Engineer: The target is a sulfurtransferase TusA family protein from Rhodospirillales: MGTELYWVYRPFRNALRRFVGHHPLKSVCKQELSGDREIDITTDTCPMTFVRTRLALDRMQSGATLLIRLRGDEPRKNLPRSAAEQGHAVLAQQELEDGTTLLLLRKG

The starting minibinder is: DNGIFEMILRFRGREYRFRVIYAKDDGYVEGWEEFKEFLRLIGIDIDGISPEDFIRIARENPEYFKEKIIEKLEEKLQ

The two are predicted to dock like this:
């Protein structure tokens, strides 16, 4: 109860620039599962596992698939749940022998 | 988008304020490196993430980020 965190955001008017999106990059990976896009967050810790997953999904079209390579109990539990809450489909989840989890999502 | 993002942390009777001023059109950012350094010191590495992306995602998921930042801070200050 002695710890509090607040976010305060104030937009102000300014000339806005365009944001450049880069799209046509396709990962090639030798795995049992594959997706239209792939990310490796095995070296990330929370909340960055969530952030990097969210950024990948934000750049994708609805219906596209994302393969996520991850490690650790938190992202293994949180990412499928949060994806479902955000309207994405969890298509597959495979645990590898080295402790890596492959999580396949379809963007909703 | 342009704006002022401020994180205010109150922990063990102290208040920490991090203010990031972001003007995307000019590529201008103030306070971002200090904010990144704070996060890194508590175990959160956001290198390679733009200020706009991070701020947007944190604003959209404030309770998750608050929970994880507090957890990391408490671990570090044991």
């Amino acid at each position: 109860m002695g710890t509090e965190l607040y976010w305060v955001y104030r937009p102000f008017r300014n000339a806005l620039r365009r944001f450049v999106g880069h799209h046509p990059l396709k990962s090639v990976c030798k795995q049992e599962l594959s997706g239209d896009r792939e990310i490796d967050i095995t070296t990330d810790t929370c909340p960055m596992t969530f952030v990097r997953t969210r950024l990948a999904l934000d750049r994708m079209q609805s219906g596209a698939t994302l393969l996520i390579r991850l490690r650790g109990d938190e992202p293994r539990k949180n990412l499928p749940r949060s994806a479902a809450e955000q309207g994405h489909a969890v298509l597959a989840q495979q645990e590898l022998e080295d402790g890596t989890t492959l999580l396949l999502l379809r963007k909703g | 988008d342009n704006g002022i993002f401020e994180m205010i942390l109150r922990f063990r009777g102290r208040e920490y304020r991090f203010r990031v001023i972001y003007a995307k059109d000019d590529g201008y950012v103030e306070g971002w490196e200090e904010f990144k350094e704070f996060l890194r010191l508590i175990g959160i590495d956001i290198d390679g993430i733009s200020p706009e992306d991070f701020i947007r995602i944190a604003r959209e998921n404030p309770e998750y980020f608050k929970e994880k930042i507090i957890e990391k801070l408490e671990e570090k200050l044991q």

Analyst: Every structure and binding outcome here is a computational prediction, not a measurement.

Engineer: The first design swaps D to Q at position 1 and G to Y at position 3, at the binder's N-terminus, with no reliable contacts to go on. How is the bound state affected?

Analyst: It is predicted to be destabilised. Neither version docks convincingly, so the cause is unclear.

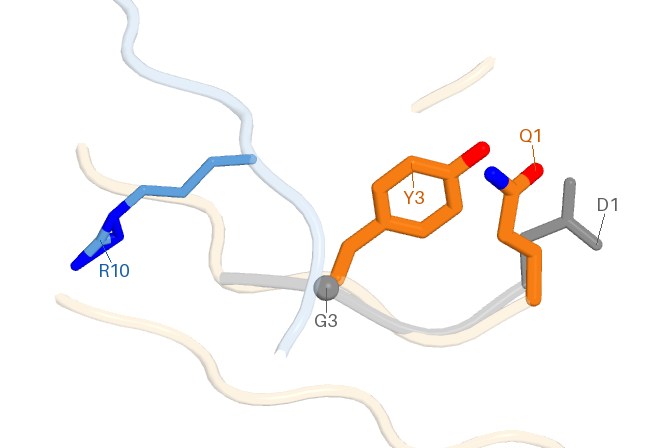
Binder swaps at positions 1 and 3 with target R10, showing old side chains in gray, new ones in orange and target residues in blue. In every panel, a dashed line is a polar contact in that particular model; only those that persist from model to model count as bonds in the text.

Engineer: What follows from I to M at position 57, in helix 2 of the starting binder?

Analyst: Decline, as modelled. Methionine is more flexible, but there is no dependable pose to interpret.

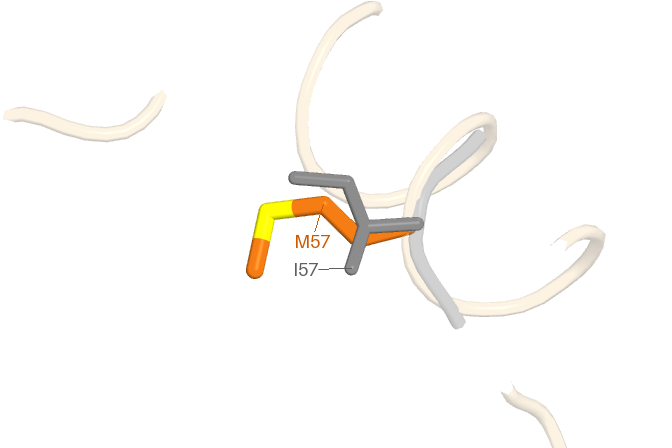
I to M at position 57, with no target residue nearby.

Engineer: Is binding enhanced by A to L at position 58, in the same helix?

Analyst: No, predicted binding is diminished, and the binder's placement stays uncertain.

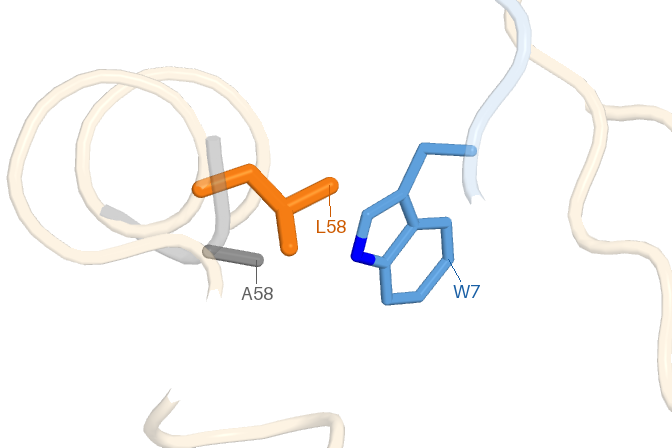
A to L at position 58, with target W7.

Engineer: What is the impact of I to L at position 4 and F to V at 11 in strand 1, D to E at loop position 25, and Y to R at 64 in helix 3?

Analyst: Negative, most likely. Losing two aromatics might weaken the fold, but no trustworthy interface emerges.

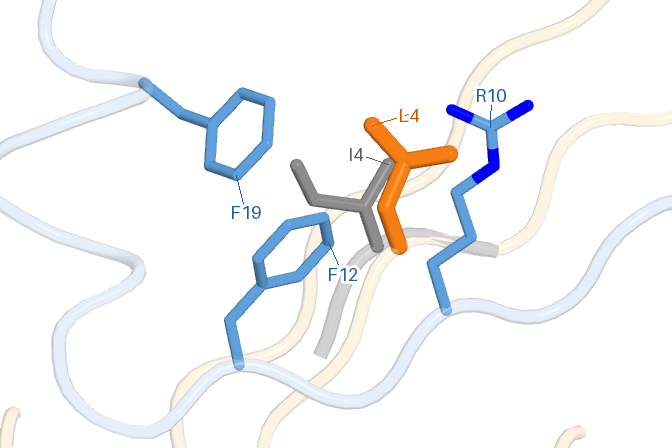
I to L at position 4, with target R10, F12 and F19.

Engineer: How does the bound state respond to I to L at position 46, I to Y at 49 and N to W at 61, all in loops, plus K to Y at 66 in helix 3?

Analyst: It is computed to be destabilised. The added aromatics bring no settled pose, and the starting binder remains the incumbent.

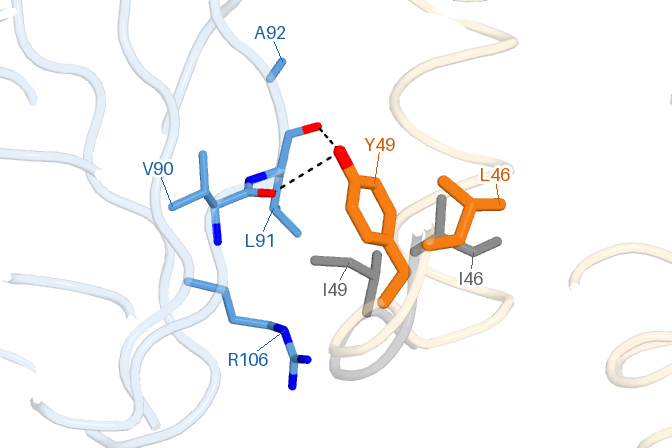
Swaps at positions 46 and 49, with target V90, L91, A92 and R106.

Engineer: Give me a word for N to K at position 2, in strand 1.

Analyst: Improvement, predicted to be large. This becomes the incumbent, and it has a credible pose. The lysine makes no consistent target contact, so its effect may be indirect.

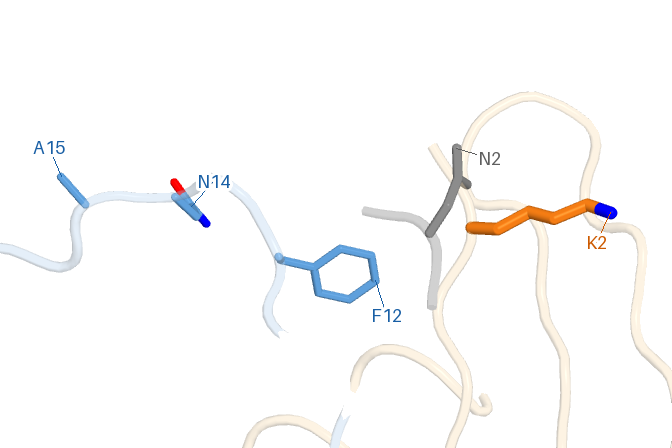
N to K at position 2, with target F12, N14 and A15.

Engineer: Binder loop residue I44 now rests against target P47 and M48. Does I to V at position 44 enhance binding?

Analyst: No, predicted binding is greatly diminished, and docking becomes uncertain. Valine is one carbon smaller and may underfill that hydrophobic contact in this version of the loop.

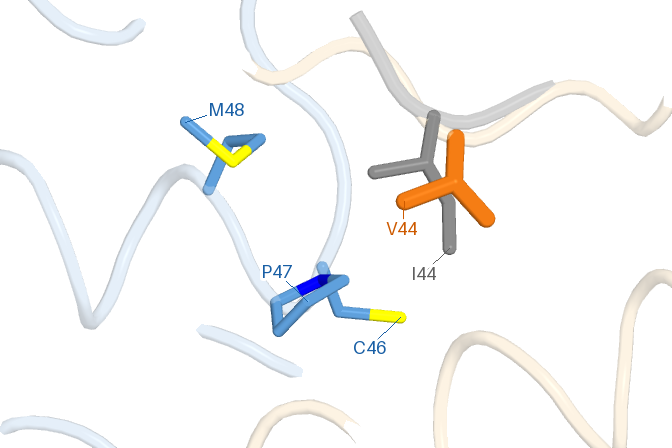
I to V at position 44, with target C46, P47 and M48.

Engineer: The incumbent's A58 grazes target W7. What impact does A to L at position 58 have now?

Analyst: Negative, the prediction says. Leucine reaches target W7 and Y9, and binder I70 meets target L5, while binder D53 loses its salt bridge to target R59. The added bulk may shift helix 2.

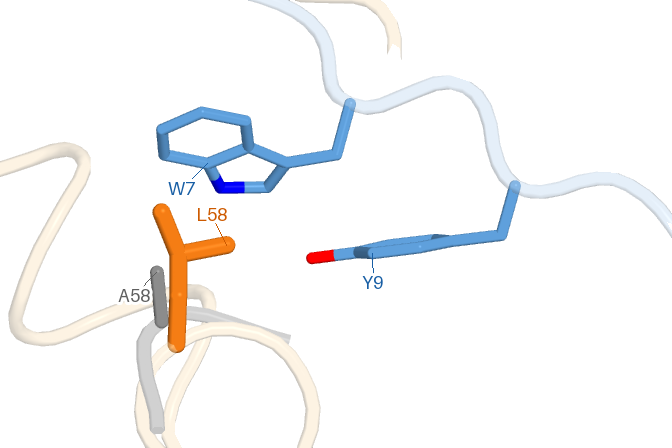
A to L at position 58, with target W7 and Y9.

Engineer: What happens to the bound state if that swap joins V to S at position 29, a strand 3 site with no lasting target contact?

Analyst: It is strongly destabilised in the model. Binder L58 meets target W7, binder I70 meets target L5, and binder F54 replaces I57 against target V51. Serine may weaken the sheet, allowing this rearrangement.

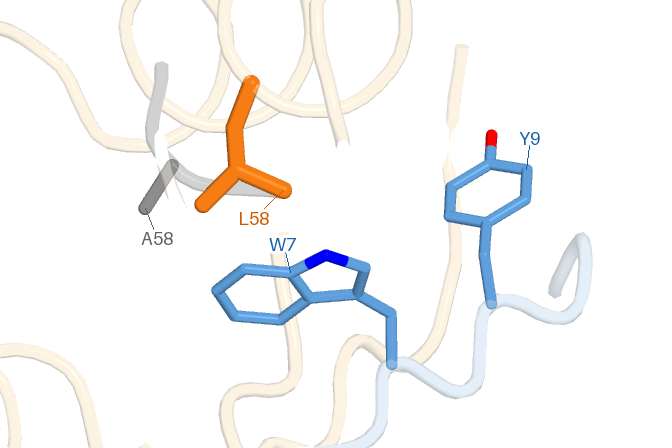
A to L at position 58, alongside target W7 and Y9.

Engineer: Take E to L at position 6, A to Y at 58, R to I at 59 and N to W at 61. The originals touch target V8, W7, Y9 and F50 respectively, the first also through a backbone hydrogen bond. One word?

Analyst: Decline, predicted to be steep, with no reliable pose left. The large rings may crowd the interface, but no swap is isolated.

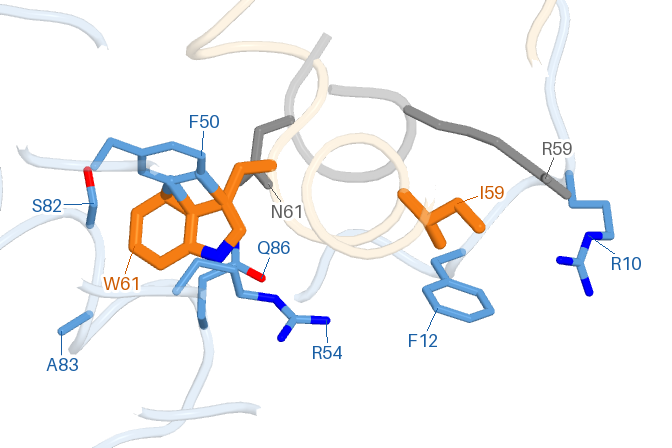
Swaps at positions 59 and 61, with target R10, F12, F50 and R54.

Engineer: Next come G to Y at position 3, D to N at 47, E to K at 71 and K to V at 72. Only binder D47 and K72 hold steady contacts: a backbone hydrogen bond to target R52 and a hydrogen bond to target T45, respectively. Is binding enhanced?

Analyst: No, it is expected to fall sharply, and the pose is lost. Valine's side chain cannot hydrogen-bond, which may contribute.

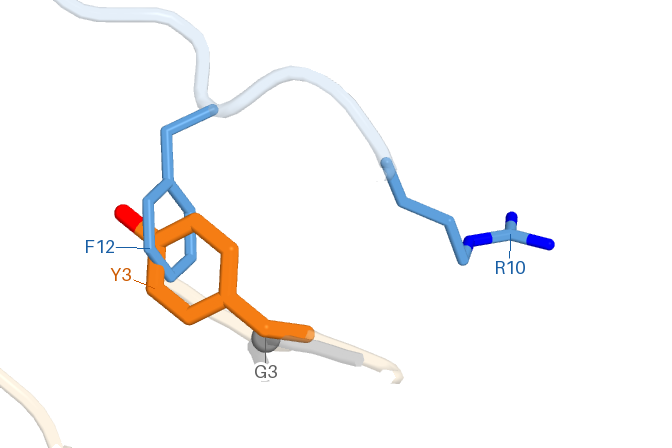
G to Y at position 3, with target R10 and F12.

Engineer: What is the impact of I to V at position 44 with D to H at 47, in the loop touching target P47, M48 and R52?

Analyst: Very negative, most likely. Docking is unresolved, as with the valine alone, so histidine need not be responsible.

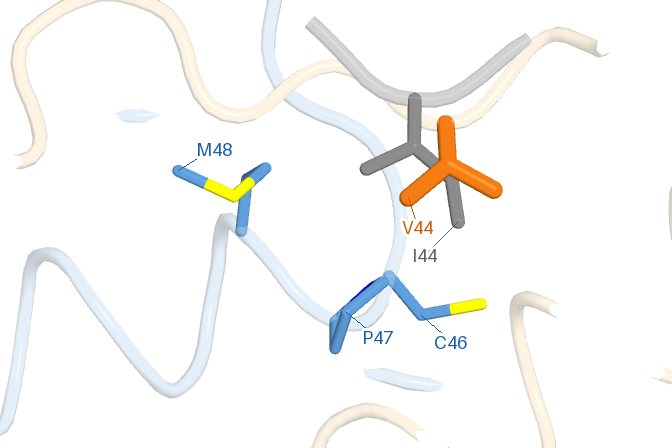
I to V at position 44, beside target C46, P47 and M48.

Engineer: Now combine L to M at position 39, I to V at 44 and 49, and L to A at 73. Binder I44 touches target P47 and M48, binder I49 touches target M48 and R52, and the two helical leucines lack steady contacts. How does the bound state fare?

Analyst: It is predicted to be stabilised, and all four swaps carry forward. Binder V44 keeps both partners, while binder V49 moves to target V51 and L55. Binder D45 gains a backbone hydrogen bond to target R52, though the salt bridge to target R59 disappears. The loop may reseat in a way that accommodates valine at 44.

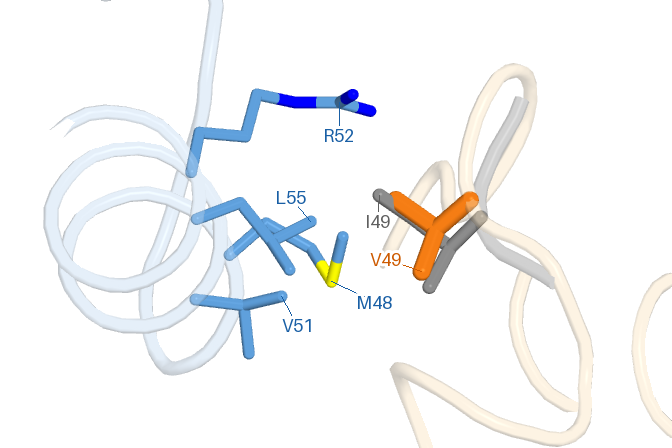
I to V at position 49, with target M48, V51, R52 and L55.

Engineer: Binder I57 nestles against target F50, V51, R54 and L55. Your word for I to T at position 57?

Analyst: Decline, a large one in the prediction, with no dependable docking. Smaller, polar threonine probably covers this mostly hydrophobic patch poorly.

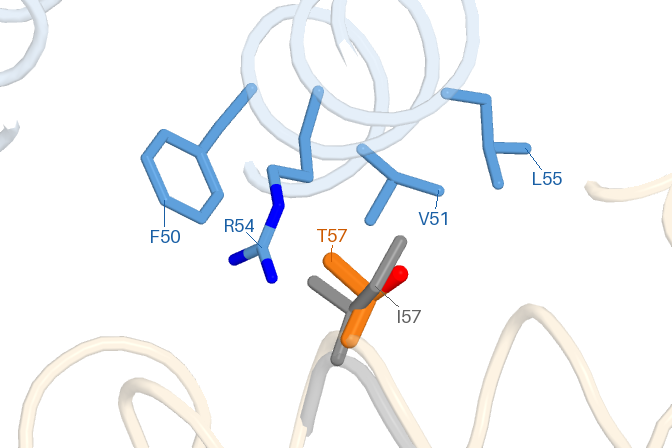
I to T at position 57, with target F50, V51, R54 and L55.

Engineer: Consider K to N at position 2, V to L at 44, I to T at 46 and V to I at 49. The lysine has no regular partner, while the loop residues cover target P47, M48, V51 and L55. Is binding enhanced?

Analyst: No, computed binding is much diminished. Those contacts persist, binder N2 and I4 reach target F12, and binder I49 adds target R52. Binder D45 forms a salt bridge with target R52 but approaches the like-charged target D44. That repulsion, polar threonine or undoing the helpful lysine swap could each matter.

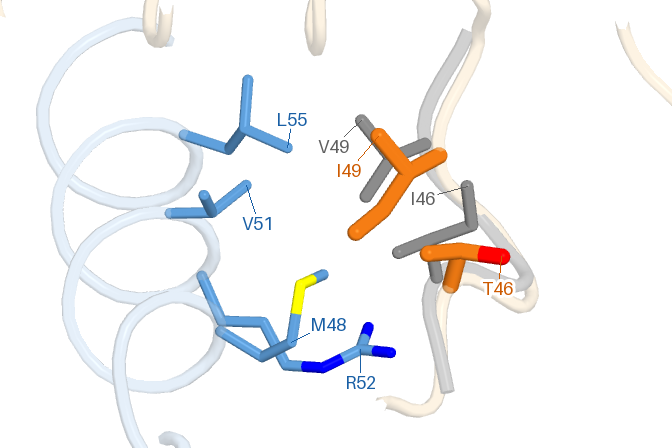
Swaps at positions 46 and 49, with target M48, V51, R52 and L55.

Engineer: Binder R56, in helix 2, pairs with target D58 but lies near positive target R54. What is the impact of R to H at position 56?

Analyst: Negative, by the prediction. Histidine only brushes target R54, and binder E74 meets target T3. Losing the salt bridge probably outweighs any relief from repulsion.

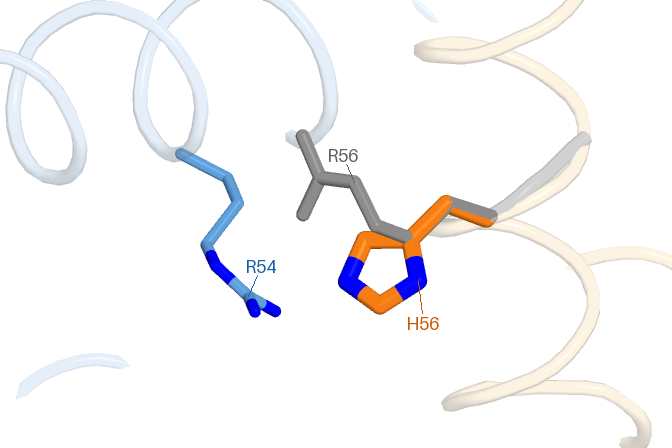
R to H at position 56, with target R54.

Engineer: Binder Y64 lies against target P47, F50, E74 and N78, hydrogen-bonding to that glutamate. What does Y to K at position 64 do to the bound state?

Analyst: It is severely destabilised in the model, leaving no clear pose. Lysine could complement the glutamate, but presumably cannot replace the ring's broad packing.

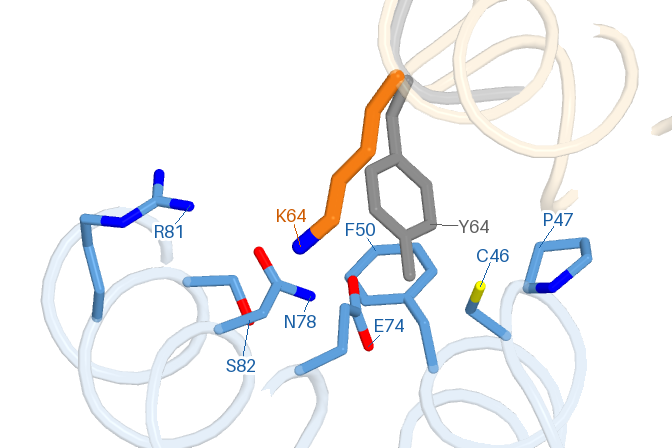
Y to K at position 64, with target P47, F50, E74 and N78.

Engineer: Binder D1 has no stable contact, and binder D47 makes a backbone hydrogen bond to target R52. A verdict on D to S at position 1 with D to H at 47?

Analyst: Improvement, as predicted, and both swaps are kept. Histidine retains the backbone bond and serine finds no steady partner, so the contacts do not explain the gain.

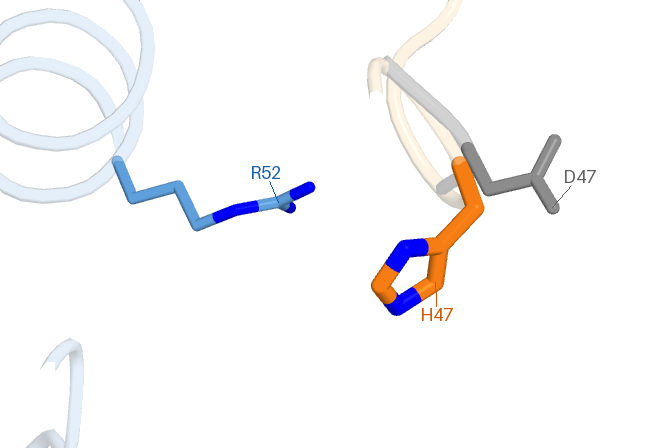
D to H at position 47, with target R52.

Engineer: Which design is best overall?

Analyst: That last one, predicted to bind far better than the start: SKGIFEMILRFRGREYRFRVIYAKDDGYVEGWEEFKEFMRLIGVDIHGVSPEDFIRIARENPEYFKEKIIEKAEEKLQ

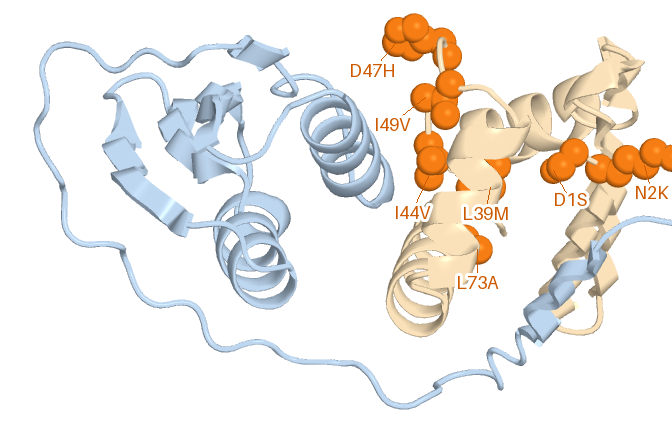
The final complex, with the target pale blue, the binder pale orange and side chains changed from the start as orange spheres.

Engineer: What does this target want from a binder?

Analyst: The predictions favor hydrophobic cover over target P47, M48, F50, V51 and L55, supplied by aliphatic binder residues at 44, 46, 49 and 57 and aromatics at 54, 64 and 65. Binder F5, M7 and I69 add nonpolar packing on the target strand around W7.

Around that core, they favor a loop backbone that hydrogen-bonds to target T45 and R52, and complementary charges: binder R56, E60 and K68 pair with target D58, R54 and E74 respectively. Lysine at binder position 2 helps without a steady contact.

They disfavor threonine at binder position 57, lysine at 64, histidine at 56 and extra bulk at 58. Loop residues are best judged together, since valine at 44 hurts alone yet belongs to the best predicted combination.